# Nanobody design against a sigma-70 region 4 protein

The target is an RNA polymerase sigma-70 region 4 domain-containing protein from *Solibaculum mannosilyticum*.

Target sequence: MTAKEYLSRYLVAKREIDILLDQRQQLWEMMTKVTPTLQADRVQGGKPGKTEEIRAMYSDLENEIFERYKKMADLMLEVKHAIYGVQNDAQRRVLEYRYINGMTFEKIAVKTDYSWRQVCRIHGKALQKIKMS

Starting nanobody (numbered sequentially along the chain): QVQLQESGGGLVQAGGSLRLSCTASGRTFLIYTMGWFRQAPGKEREFVATVGTRGDNIDYADSVKGRFTISRDNAKNTVYLQMNSLKPEDTAVYYCAADLDDTGRIVELYIYWGQGTQVTVSS

The two are predicted to dock like this:
């Protein structure tokens, strides 16, 4: 496992949860309807199986999201610990912006007032300083 | 932990076409920017093309612009490289790569890599 792959574990988990949150929102809208005919599908269909199936999917998704948040919290602490071991302030800051705050390199360049090439160079040097475990 | 597998390489005559595919497994494909890189014998790995998570933010190396087209099919977890008007200079091992950022051209920024597929263009 490369240092970049190791540090990316928190950001990957966070983005995967974002996808699940979008799916949960879609299921919520199906269950509640936001139109003037809100709940009309539940009333017209009268089919507890269809409505109950959607509710079961929502509940299952909530449980999966909860378990993934727990794992994400552990990953954040591991990744932050590795980043805070980097002594150089600029290197540590670039890693934190990238792998904790989830900023793109272009946003990091703006935030730090570095060129994007400088951010890439600092990032590459910072990765060499990461101690994994 | 995404695994990338390239396919579609082979031998083709100059002026011909090939379509490379890269299928992702493991982690959610939708979160990754996907790229193609290539490495000819005795040369450094170089950027070919990149496409963002939604099929946007497309960029090409100058040497392939107008001849190659990158695309992705998120339902199939696959990124494609359509290579037209192939030249002997396009001969290389082609690598698929994935990253979390629209970094584009810098090989060192890509997180996951495939094993590569050989493309040989005869004159």
């Amino acid at each position: 496992m490369t240092a970049k792959e190791y540090l990316s574990r928190y950001l990957v988990a966070k983005r995967e949860i974002d996808i699940l949150l979008d799916q949960r929102q879609q299921l919520w809208e199906m269950m509640t309807k936001v139109t003037p005919t809100l709940q009309a599908d539940r009333v017209q269909g009268g089919k507890p199986g269809k409505t109950e199936e959607i509710r079961a999917m929502y509940s299952d998704l909530e449980n999966e999201i909860f378990e993934r948040y727990k794992k994400m919290a552990d990953l954040m602490l591991e990744v932050k610990h590795a980043i805070y071991g980097v002594q150089n302030d600029a290197q540590r800051r670039v890693l934190e912006y990238r792998y904790i705050n989830g900023m793109t390199f272009e946003k990091i360049a703006v935030k730090t007032d570095y060129s994007w090439r400088q951010v890439c160079r600092i990032h590459g040097k910072a990765l060499q300083k990461i101690k994994m475990s | 932990q995404v695994q990338l597998q390239e396919s579609g390489g082979g031998l083709v005559q100059a002026g011909g076409s090939l379509r490379l595919s890269c299928t992702a497994s493991g982690r959610t494909f939708l979160i990754y920017t996907m790229g193609w890189f290539r490495q000819a014998p005795g040369k450094e790995r170089e950027f070919v093309a990149t496409v963002g998570t939604r099929g946007d933010n497309i960029d090409y190396a100058d040497s392939v612009k107008g001849r190659f087209t990158i695309s992705r099919d998120n339902a199939k977890n696959t990124v494609y490289l359509q290579m037209n008007s192939l030249k002997p200079e396009d001969t290389a091992v082609y690598y698929c790569a994935a990253d979390l950022d629209d970094t584009g051209r810098i090989v060192e920024l890509y997180i996951y890599w495939g094993q590569g597929t050989q493309v040989t263009v005869s004159s």

Every structure and effect on binding described here comes from computation rather than experiment.

## 1. I106L, I111E

Introduced into the starting binder, the first template, CDR3 edits I106L and I111E are a predicted setback. I106 rests against target W116, and I111 against target K4 and E5. The variant has no reliable pose, perhaps because E111 brings negative charge near E5.

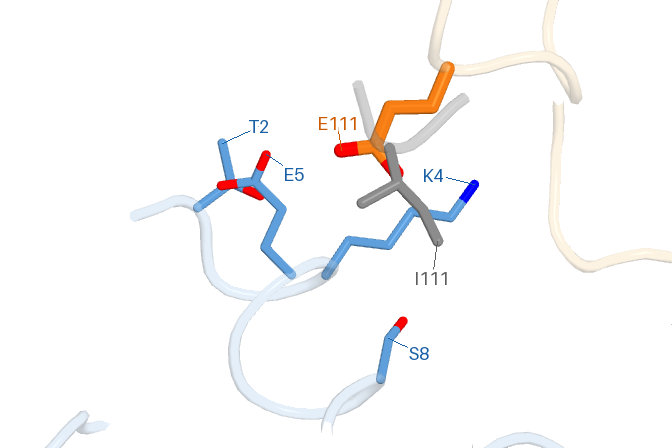
I111E beside target K4, E5 and S8, with the old side chain gray, the new orange and target residues blue. Dashes in these pictures mark polar contacts in a single prediction; only those that persist from model to model count as bonds in the text.

## 2. R27Y, T103V

With R27Y in CDR1 and T103V in CDR3, the binder is predicted to be weaker than the template. R27 forms a salt bridge with target E16, whereas Y27 only grazes target R68. Binder position 103 stays unengaged, and binder Y110 loses its backbone hydrogen bond to target K4.

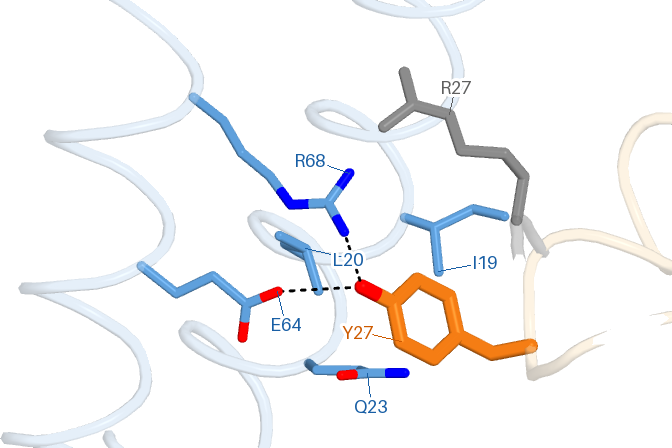
R27Y near target E64 and R68, with the old binder laid onto the new pose.

## 3. R27N, L109W

R27N and L109W greatly boost predicted affinity, and this variant becomes the template. In CDR3, W109 keeps leucine's contact with target F105 and also reaches C120, so its broad ring plausibly covers more nonpolar surface. N27 merely brushes target E16, suggesting that the salt bridge is dispensable.

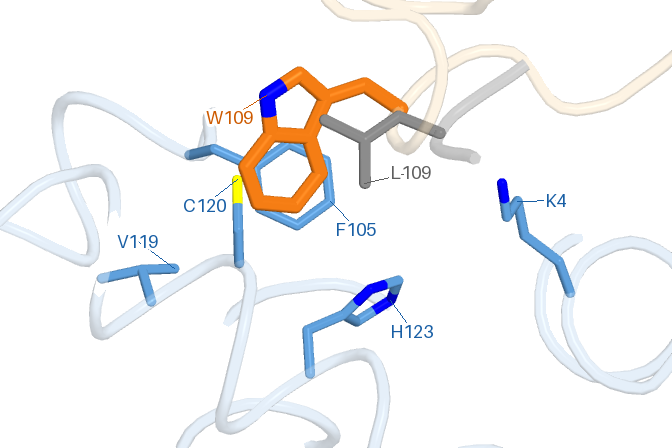
L109W beside target F105 and C120.

## 4. T28Y, I31D, L100D, W109V

Together, T28Y and I31D in CDR1 and L100D and W109V in CDR3 are a major predicted setback. No dependable pose emerges. Binder I31 and L100 normally cover target L11, V12, R15 and I19, a largely nonpolar helical surface that probably accommodates aspartates poorly. Valine also lacks tryptophan's reach.

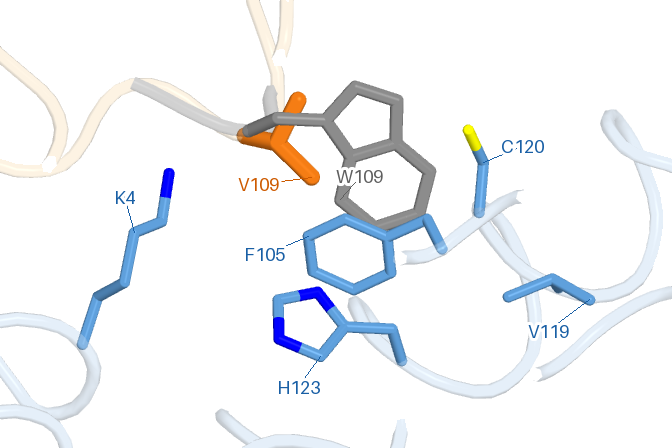
W109V near target F105 and C120, laid onto the earlier design's pose.

## 5. L30G, T53A, L100I, W109F

A binder carrying L30G (CDR1), T53A (CDR2), L100I and W109F is predicted to be much weaker. F109 retains target F105 and C120 and adds W116, while A53 remains unengaged. However, I100 stops packing against target V12 and R15, and binder I31 also leaves V12. G30 loses a faint contact with target I19. Poorer coverage of this helix may explain the decline.

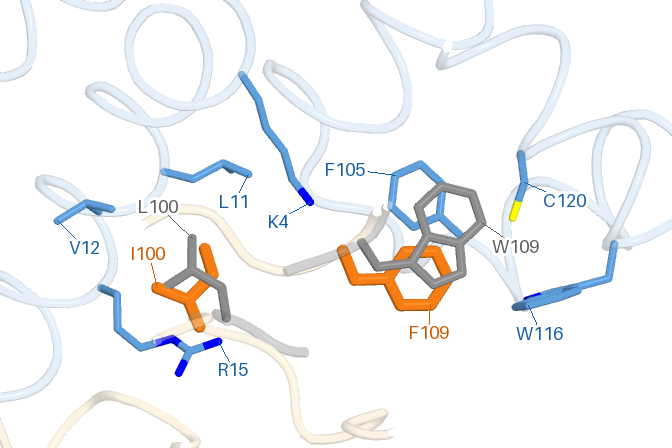
W109F and L100I with target L11, V12, R15 and F105.

## 6. L100Y, D101G, I106S, Y110F

The CDR3 edits L100Y, D101G, I106S and Y110F compromise predicted affinity. Y100 extends its packing to target S8 but loses the backbone hydrogen bond to R15. G101 gives up salt bridges to target R15 and R98. S106 still meets target W116, and F110 still bonds to K4. Which change costs most is unclear.

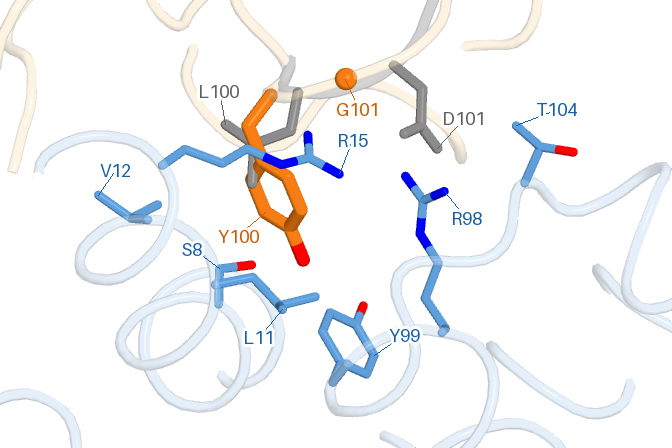
L100Y and D101G near target S8, R15 and R98.

## 7. I31K, I106V

Introducing I31K and I106V is a severe setback for predicted binding. The pose becomes uncertain. Lysine puts positive charge where isoleucine lies against target V12, R15 and I19, a likely mismatch, although shortening the side chain facing target W116 may contribute.

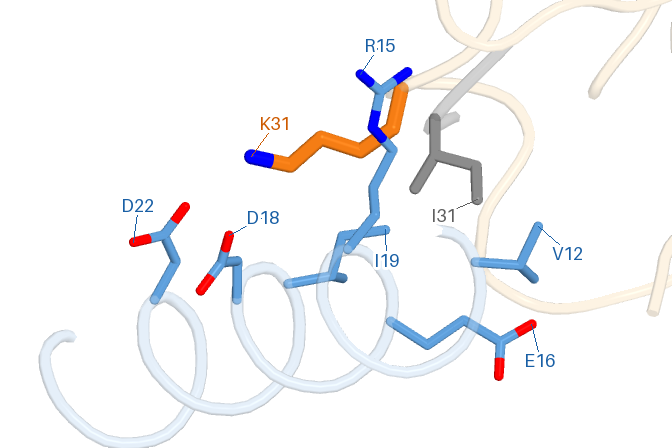
I31K beside target V12, R15 and I19.

## 8. L100Q, I111Y

With L100Q and I111Y, the binder is expected to be far weaker than the template. No convincing pose is found. Glutamine's amide may suit target L11 and V12 poorly, and tyrosine may be too bulky beside target K4, E5 and S8.

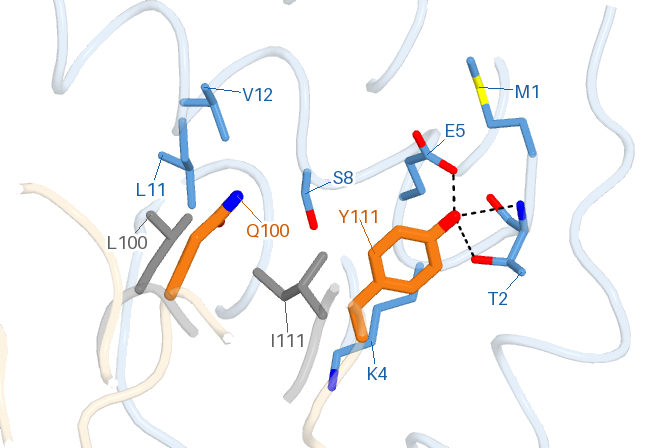
L100Q and I111Y near target K4, E5, L11 and V12.

## 9. L30P, Y110L

L30P and Y110L sharply reduce predicted affinity. The variant lacks a reliable pose, which the old contacts scarcely explain: L30 only grazes target I19, and Y110 bonds to target K4 through its backbone. Altered loop shape is one possibility.

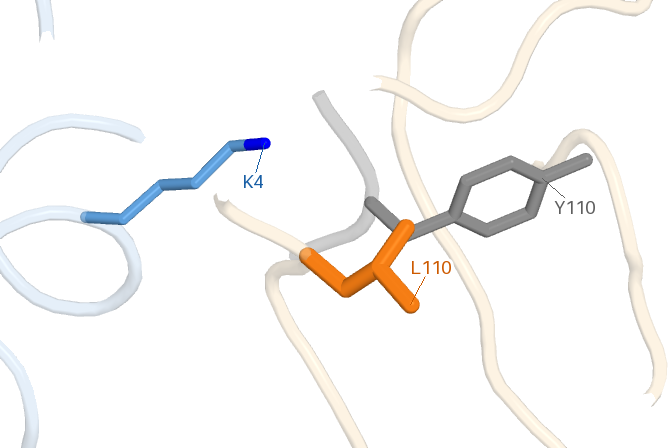
Y110L beside target K4.

## 10. L30I, Y32N, D102N, W109P

Combining L30I and Y32N in CDR1 with D102N and W109P in CDR3 is a large predicted setback. The complex cannot be modelled with confidence. The first three positions have little or no target contact, so suspicion falls on P109, which removes the ring covering target F105 and C120 and constrains the backbone.

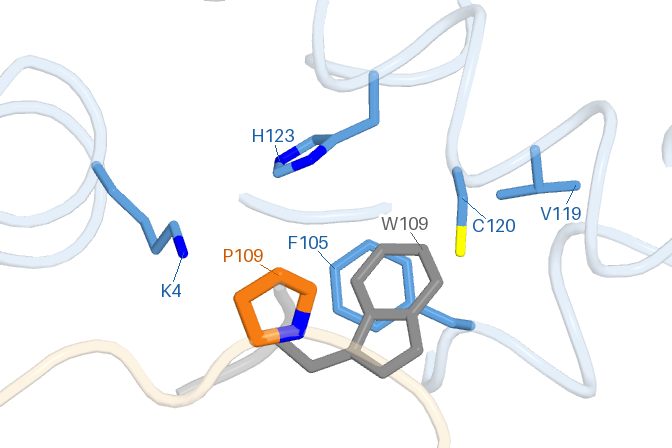
W109P near target F105 and C120, laid onto the earlier design's pose.

## 11. I31L, L100F

The binder with I31L and L100F is predicted to be much weaker. It has no dependable pose, although both replacements are hydrophobic. The surface around target V12 and R15, which both original residues contact, may therefore select for shape as well.

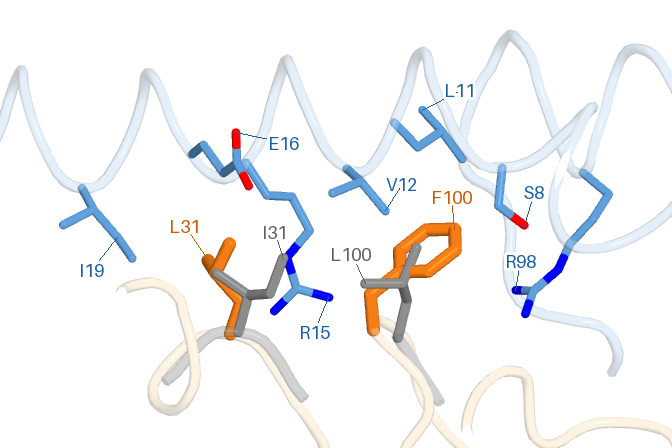
L100F and I31L around target L11, V12, R15 and I19.

## 12. N27R, D56G, D102N, W109L

N27R, D56G (CDR2), D102N and W109L heavily compromise predicted affinity. L109 touches target F105 and W116 but loses C120. R27 pairs with target E64 while approaching the like-charged R68. Binder positions 56 and 102 stay unengaged, so undoing the edits of trial 3 is the likely cause.

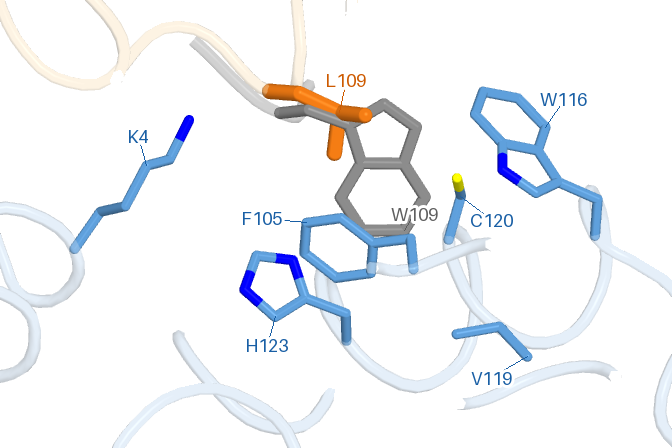
W109L beside target F105, W116 and C120.

## 13. L100I, T103P, E108D, Y110S

Within CDR3, L100I, T103P, E108D and Y110S are a major predicted setback. I100 keeps target L11 and V12 but loses R15, and P103 loses a marginal contact with target E106. Binder positions 108 and 110 forfeit their backbone hydrogen bonds to target K4. New links to K4 from binder D99 and W109 apparently fail to compensate.

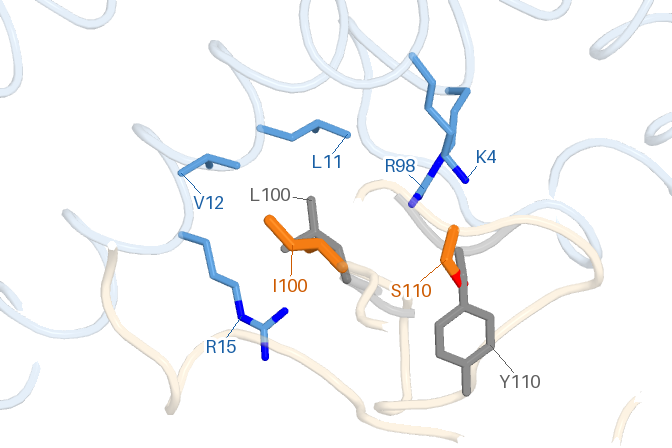
L100I and Y110S with target K4, L11, V12 and R15.

## 14. T28L, Y32T, Y110K, Y112H

A binder with T28L, Y32T, Y110K and Y112H is expected to be far weaker. Its pose is unresolved. In the template, T28 and Y32 only skim target E16 and V12, while Y110 and Y112 in CDR3 meet target K4 and E5. Repulsion between K110 and K4 is conceivable.

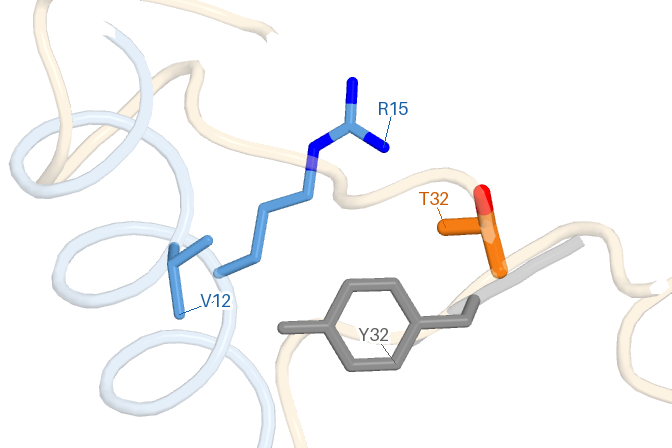
Y32T near target V12 and R15, laid onto the earlier design's pose.

## 15. D102N, I111T

D102N and I111T boost predicted affinity, and both enter the template. Where D102 is unengaged, N102 packs against target T104 and F105 and hydrogen-bonds to the F105 backbone. The smaller T111 keeps target K4 and E5 but releases S8, and binder L100 loses R15. The asparagine's contacts may drive the gain, but they depend on context, being absent in trial 12.

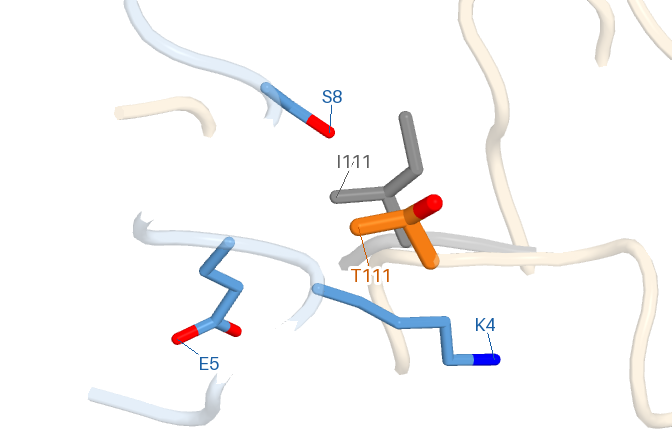
I111T beside target K4, E5 and S8.

## 16. L30I, D101G, R105P, I106P

Introduced together, L30I and the CDR3 edits D101G, R105P and I106P are a predicted improvement and are carried forward. I30 keeps target I19, P106 keeps target W116, and P105, like the arginine it replaces, has no steady contact. G101 surrenders the salt bridges to target R15 and R98, but binder L100 gains a backbone hydrogen bond to R98. Binder T28 also bonds to target E16, and binder E108 reaches target C120. Glycine and the prolines may favor a better-fitting loop.

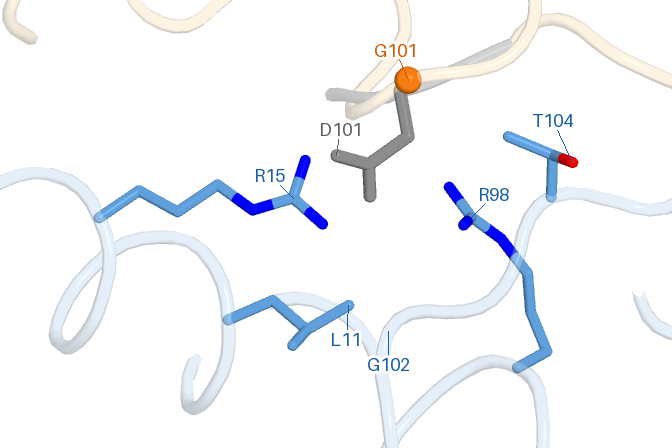
D101G near target R15, R98 and T104.

## 17. N27R, N102D, W109L, T111I

With N27R, N102D, W109L and T111I, the binder is predicted to be much weaker than the template. R27 loses asparagine's hydrogen bond to target E16. D102 gains a salt bridge to target R98 but leaves F105, and L109 keeps F105 while losing target E106 and W116. I111 regains target S8. Thinner coverage around F105 plausibly contributes to the decline.

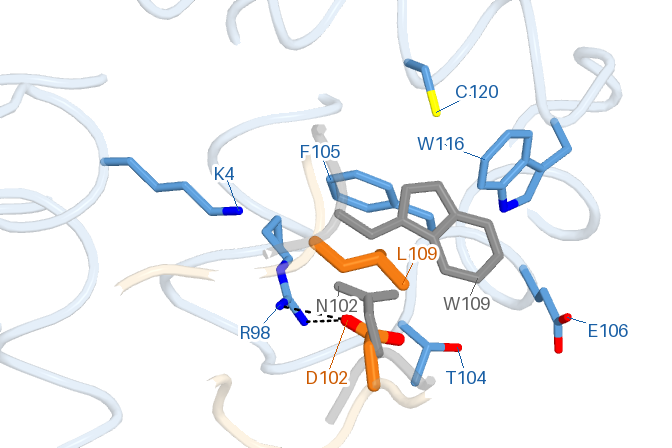
W109L and N102D around target R98, F105 and W116.

## The final design

The best design comes from trial 16 and is predicted, with a confidently modelled interface, to bind far better than the start. It carries R27N, L30I, D101G, D102N, R105P, I106P, L109W and I111T.

Final sequence: QVQLQESGGGLVQAGGSLRLSCTASGNTFIIYTMGWFRQAPGKEREFVATVGTRGDNIDYADSVKGRFTISRDNAKNTVYLQMNSLKPEDTAVYYCAADLGNTGPPVEWYTYWGQGTQVTVSS

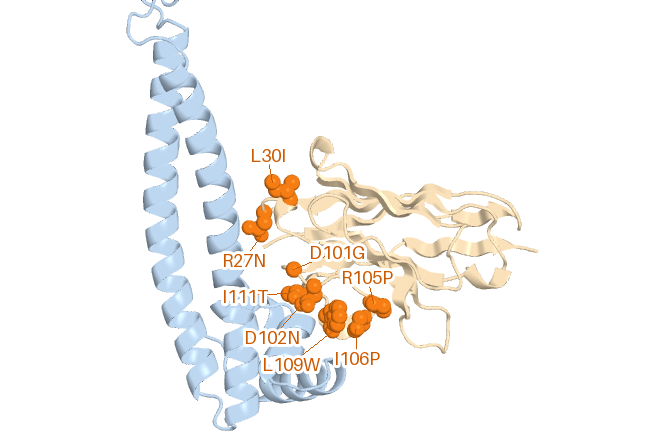
The final complex, with the target pale blue, the binder pale orange and side chains differing from the start as orange spheres.

Because edits always come in groups, individual preferences remain inferences. The predictions favor aliphatic coverage of target L11, V12, R15 and I19, centered on binder I31 and L100. Every variant replacing either fares worse, even with similar side chains.

Around target F105 and W116, they favor a large aromatic at binder position 109, specifically tryptophan, supported by a neutral amide at 102 and a compact proline at 106. Target K4 is best met by backbone hydrogen bonds from binder E108 and Y110, with T111 and Y112 against target E5. Small polar residues at binder positions 27 and 28 suit target E16.

The predictions discourage charge at binder positions 31 and 100, shrinking W109, and trading close packing for salt bridges.